Client: My target is a globin from Bacillales, with this sequence: MLQPFAPDQTPYELIGGAETVQRLVNAFYKRVGQHPDLKPIFPEDLTPVARRQYKFLTQFFGGPPLYSQEYGPPMLRARHMPFPITPKRARAWLSCMSEALEEAGIEEPIRGFLFERLTMTAHHMINTPDDEEAAPRKSIDPGRE

The starting design is a 63-residue minibinder: SNGFYLTKEELEELDKMTPEEVAEASAKMSFNKILNAILDLKSEELREFLAELYRDDIIRAFF

Computed backbone of the complex, before any changes:
């Protein structure tokens, strides 16, 4: 998708910065907390994940690097938290995000641009087919590690 | 330029690299720039390579 803003602008600035990202996160987690495919895989208390997501989306949209500042470089954490992301879970996540973007008042063409980038990112996360809810791999490998 | 996105020149330079070279370069990049490389590089092979390399970090950020 063509970038609907000048090279020295960010989506973060154009959508209204911190206040808009907070509205987006609030709208998103309201939906996650009610979604049958997502509610079971998220913690009962959504506050910590919502704070992390606020920092990530702020940074993802071109705002301050809040996520990296708190959670460090990505390579340090790659081995701690894999869990099954199925196409069904990715679609549910994107459905909640699509509705949350609209509720947050993020308008076209910026909304479509952001949703496309989020969609591409979510599809890279898929690691499990829908029909294969696999157990953690660590228990099977006799070589372990 | 705001420093958030990789510049056109930076993307073109990365697109010429081997996967091993891109992996080494990515270790010196901010997470912001790594994600933009995964989304904006022309080479599908390099985008998929970087996405696989950082998948667990992306999952943690998303979920």
């Amino acid at each position: 998708m063509l970038q609907p803003f000048a090279p020295d602008q960010t989506p973060y600035e154009l959508i209204g910065g911190a206040e808009t990202v907070q509205r987006l996160v609030n709208a998103f987690y309201k939906r996650v907390g009610q979604h049958p495919d997502l509610k079971p895989i998220f913690p009962e208390d959504l506050t910590p994940v919502a704070r992390r997501q606020y920092k990530f989306l702020t940074q993802f949209f071109g705002g301050p690097p809040l996520y990296s500042q708190e959670y460090g470089p990505p390579m340090l954490r790659a081995r701690h938290m894999p869990f099954p992301i199925t196409p069904k879970r990715a679609r549910a996540w994107l459905s909640c995000m699509s509705e949350a973007l609209e509720e947050a008042g993020i308008e076209e063409p910026i909304r479509g641009f952001l949703f496309e980038r989020l969609t591409m990112t979510a599809h890279h996360m898929i690691n499990t087919p829908d029909d294969e809810e696999a157990a953690p791999r660590k228990s099977i490998d006799p070589g372990r590690e | 330029s705001n420093g958030f996105y990789l510049t056109k020149e930076e993307l073109e330079e990365l697109d010429k690299m081997t996967p091993e070279e891109v992996a080494e370069a990515s270790a010196k990049m901010s997470f912001n720039k790594i994600l933009n490389a995964i989304l904006d590089l022309k080479s599908e092979e390099l985008r998929e390579f970087l996405a696989e390399l950082y998948r667990d970090d992306i999952i943690r950020a998303f979920f």

How does it sit on the target?

Consultant: Mainly through its third and fourth helices. On helix 3, L35 and L39 cover target F56, F60 and M120, while N36 and D40 make polar contacts with target R117. Helix 4 runs past target P74 and M125, placing the binder's F62 and F63 against target W93. The binder's N-terminal loop adds F4 and Y5. All structures and outcomes here are computed, with nothing measured in a lab.

Client: Call the best design at each point the parent. What do F62Y and F63L do?

Consultant: This mutant is predicted to bind far worse. In the parent, both rings lie among hydrophobic target residues, including W93 and M125. Adding a hydroxyl to one and replacing the other may spoil that fit, but the mutant has no reliable pose to check.

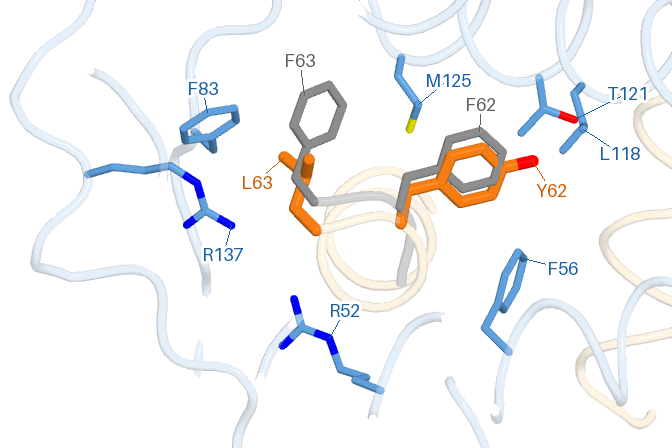
F62Y and F63L near target F56, F83 and M125, with old side chains gray, new ones orange and target residues blue. In every panel, a dashed line is a polar contact in that particular model; the text goes by what most predictions agree on, which may be fewer bonds.

Client: How about L35A, D57E and A61M?

Consultant: Predicted binding is weaker. Alanine at 35 keeps target F60 but loses F56, and methionine at 61 keeps target F56 but loses Y67. The lost packing may outweigh a new hydrogen bond from E57 to target Y67.

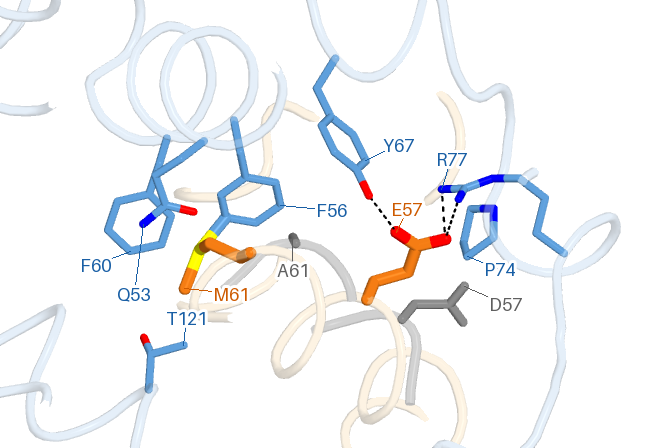
A61M and D57E beside target F56, Y67 and P74.

Client: And F31M, D40H and I58L?

Consultant: Together they are expected to hurt. L58 touches more of the target, but M31 gives up target Y67, and H40 trades the salt bridge with target R117 for contact with target F5. Either loss could be responsible.

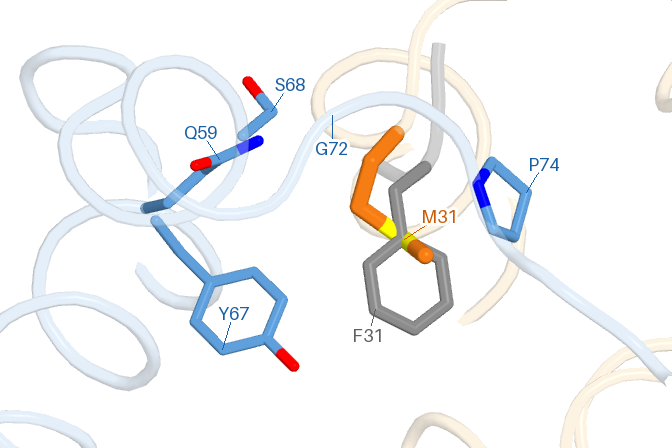
F31M near target Q59, Y67 and P74.

Client: What happens with D40V and A61E?

Consultant: The mutant ranks worse, and its placement is uncertain. Valine cannot form the salt bridge to target R117, and glutamate brings a charge where alanine rests against target F56 and Y67. Both are plausible costs.

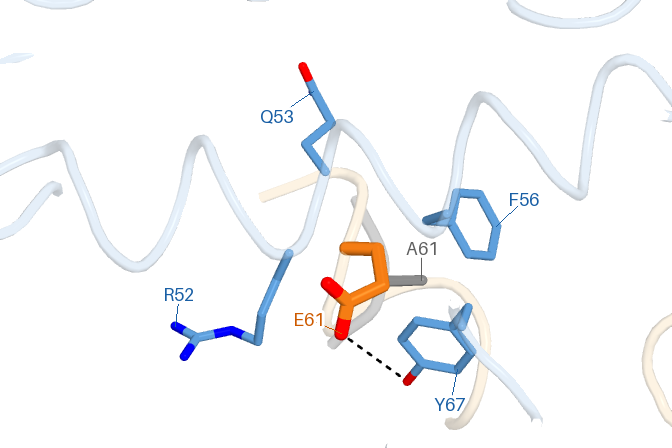
A61E among target R52, Q53, F56 and Y67.

Client: What about F4Y, L35W and I38Q?

Consultant: Predicted binding is far weaker, with no dependable pose. In the parent, F4 and L35 both meet target F60, and I38 leans on target H124. Tryptophan may be too bulky at 35, though the added polarity at 4 or 38 could also matter.

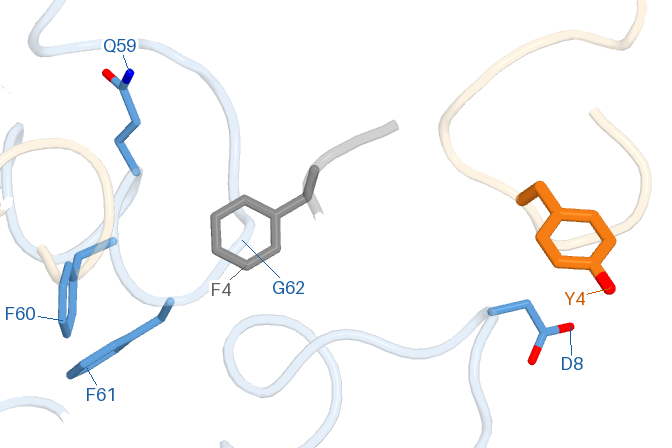
F4Y, overlaid on the parent's pose, near target F60, F61 and G62.

Client: And F63M alone?

Consultant: It is predicted to bind better and becomes the parent. At the binder's tip, methionine keeps target F42, W93 and M125 but sheds other contacts, including a backbone hydrogen bond to target R52. Meanwhile, D56 gains target R79 and F62 gains target F60. A flexible side chain may let the neighboring helix settle more comfortably.

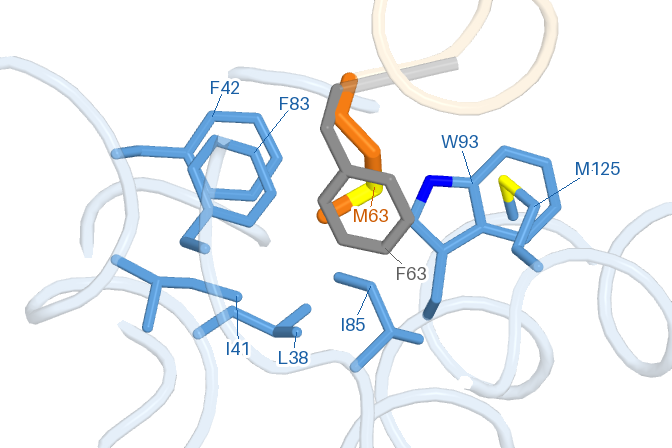
F63M among target F42, F83, W93 and M125.

Client: What do A27E and I38M do?

Consultant: They are expected to help, and both carry forward. M38 still lies against target H124 and adds a backbone hydrogen bond to it. E27, on helix 2, only grazes target L76, so M38 seems the likelier contributor, although neither mutation is isolated.

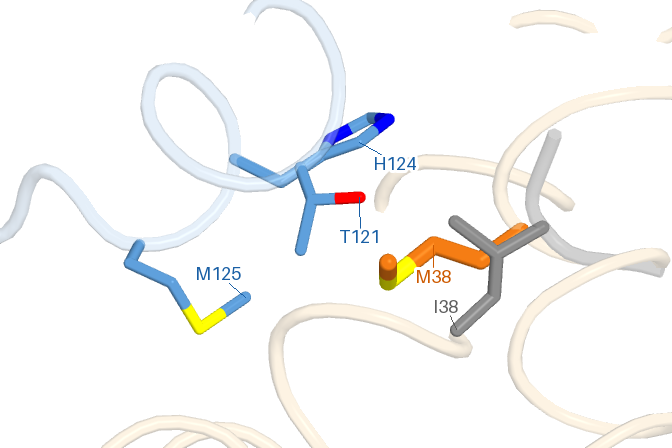
I38M beside target T121, H124 and M125.

Client: How does F62V fare?

Consultant: It is predicted to bind far more weakly. Valine keeps target F56 and W93 but cannot reach L118 and T121 as the ring does. The binder shifts, losing hydrogen bonds from N32 to target Q59 and from M38 to target H124. In this parent, the ring appears to steady the pose.

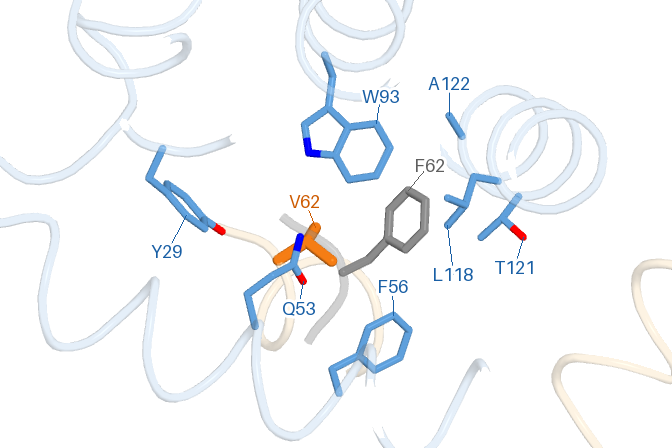
F62V near target F56, W93, L118 and T121.

Client: And F62V combined with F49A and D57Y?

Consultant: That mutant ranks better and is the new parent. V62 makes the same contacts as before, and position 49 has no lasting target contact either way. Y57, on helix 4, spreads over target Y67, G72, P73 and P74 and hydrogen bonds to the backbone of G72. This broader footing may compensate for the valine, so a mutation's effect can depend on its company.

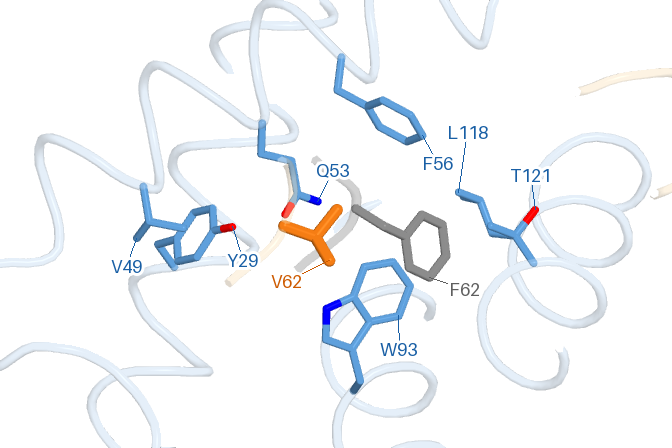
F62V near target Y29, Q53, F56 and W93.

Client: What about R60A?

Consultant: Predicted binding is about the same, and the parent stays. Position 60 hydrogen bonds to target R52 through its backbone, which alanine can do equally well.

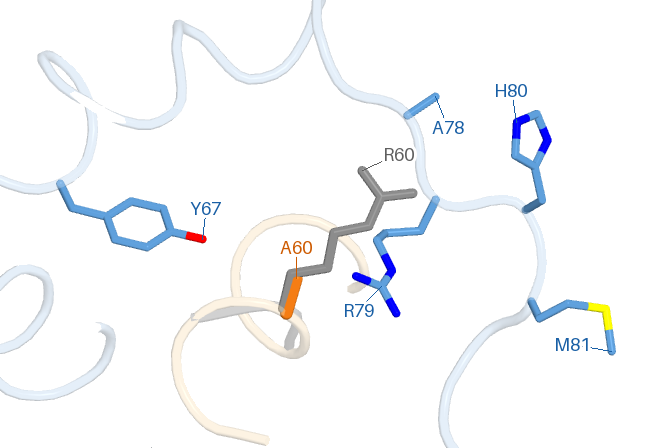
R60A near target Y67, R79 and H80.

Client: And A51F, R55K and Y57D?

Consultant: The mutant ranks far worse. D57 retains only target P74 from the patch that tyrosine covers. K55 loses arginine's hydrogen bond to the backbone of target H124 and its packing against M125. F51 adds target T121, apparently without making up the difference.

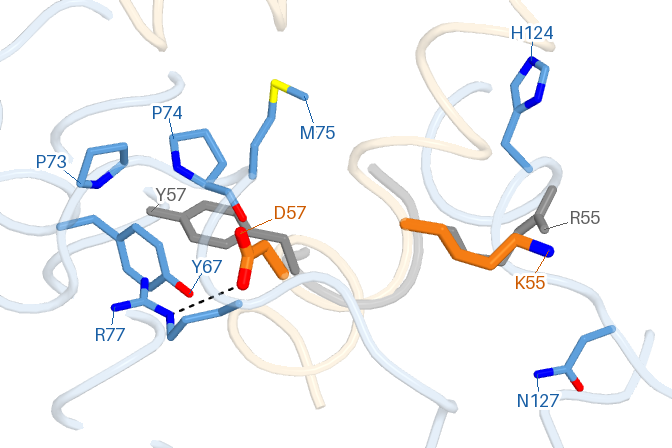
Y57D and R55K near target Y67, P74 and H124.

Client: What do I58A and I59V give?

Consultant: Far weaker predicted binding. Both helix 4 residues still touch target M125, but 58 loses target F56, and 59 exchanges target I85 for M81. The smaller side chains probably leave this hydrophobic surface poorly filled.

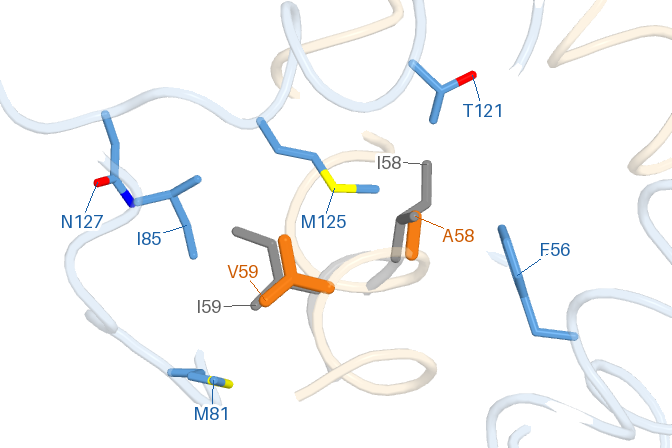
I58A and I59V near target F56, I85 and M125.

Client: How about R55W and I58F?

Consultant: This mutant is predicted to bind far worse. W55 gains target M81 and N127, and its hydrogen bond moves from the backbone of target H124 to that of M125. F58 keeps target F56 but loses M125. The rings may fit awkwardly, though the contacts alone don't explain so large a drop.

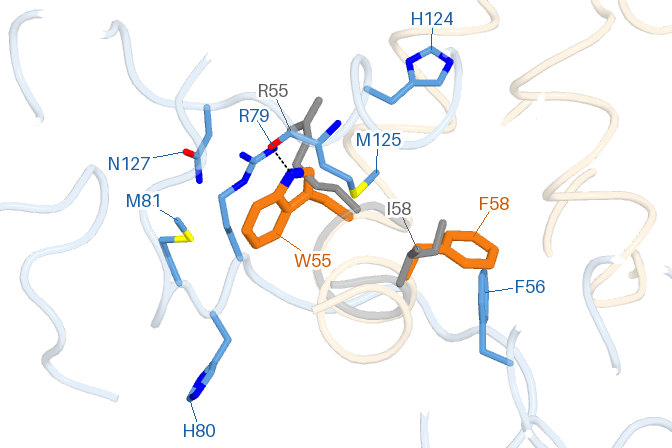
R55W and I58F near target F56, M81, H124 and M125.

Client: What happens with Y5W, Y57F and V62H?

Consultant: The mutant is predicted to bind more tightly and becomes the parent. Where Y5 touches just target F5, the larger W5 also reaches target Q3, P7, P11, F113 and R117, and hydrogen bonds to the backbone of Q9. F57 keeps a ring against target Y67 and P74. H62 adds a hydrogen bond to target Q53 and contact with M125, which suggests that a polar ring suits this partly polar site. The credit belongs to the set.

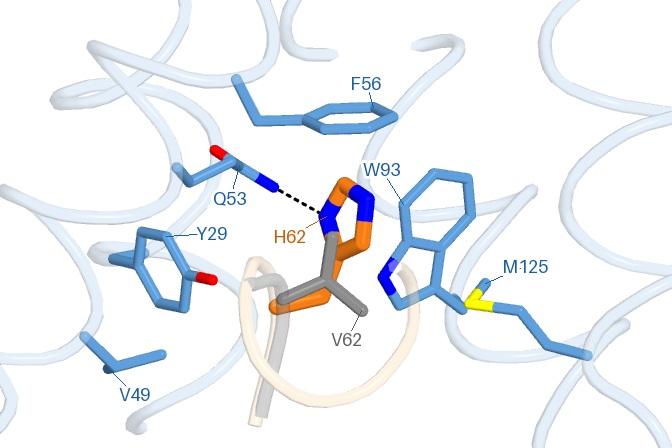
V62H among target Y29, Q53, W93 and M125.

Client: And N36T with L39I?

Consultant: They are expected to hurt. Threonine loses asparagine's hydrogen bond to target R117, while I39 keeps leucine's partners, target F60, R117 and M120. The binder's W5 also loses its bond to target Q9. These missing hydrogen bonds are a plausible cause.

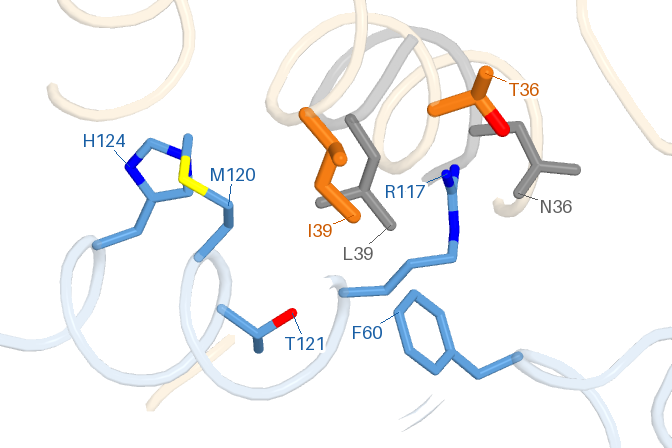
N36T and L39I beside target F60, R117 and M120.

Client: What about R47Y and H62Q?

Consultant: The mutant ranks far worse and cannot be placed with confidence. In the parent, R47 only brushes target M120 and H124, whereas H62 nestles against target Q53, F56, W93 and M125. That makes H62Q the likelier cause, without clearing R47Y.

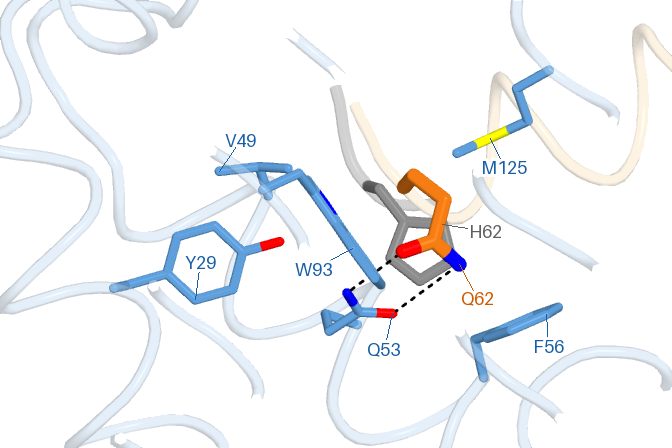
H62Q near target Q53, F56, W93 and M125.

Client: Which design is best overall?

Consultant: The one carrying Y5W, A27E, I38M, F49A, D57F, F62H and F63M, which is predicted to bind far better than the start, with a confidently modelled interface: SNGFWLTKEELEELDKMTPEEVAEASEKMSFNKILNAMLDLKSEELREALAELYRDFIIRAHM

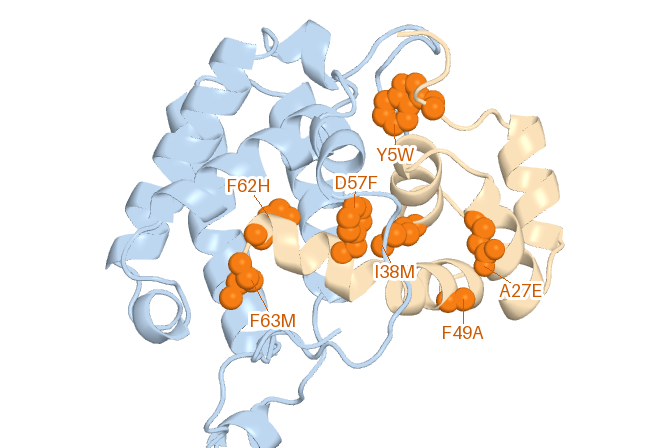
The final complex, with the target pale blue, the binder pale orange and side chains that differ from the start as orange spheres.

Client: So what does this target want from a binder?

Consultant: The predictions favor well-fitted hydrophobic side chains across target F56, F60 and M125, supplied by binder L35, L39, I58 and I59, with a small A61 alongside. They favor an aromatic ring at binder 57 against target Y67 and P74, and methionine at 63. Tryptophan at 5, methionine at 38 and histidine at 62 also belong to better-ranked mutants, though each arrives with other mutations. The polar contacts to keep are binder N36 and D40 with target R117, and binder R55 with the backbone of target H124.

The predictions disfavor combinations that shrink 58 and 59, put large rings at 35 or at 55 and 58, enlarge 61, or remove those polar contacts. Position 60 tolerates alanine, while 62 needs care: valine there ranks far worse alone, yet is accommodated in a mutant that also puts a ring at 57.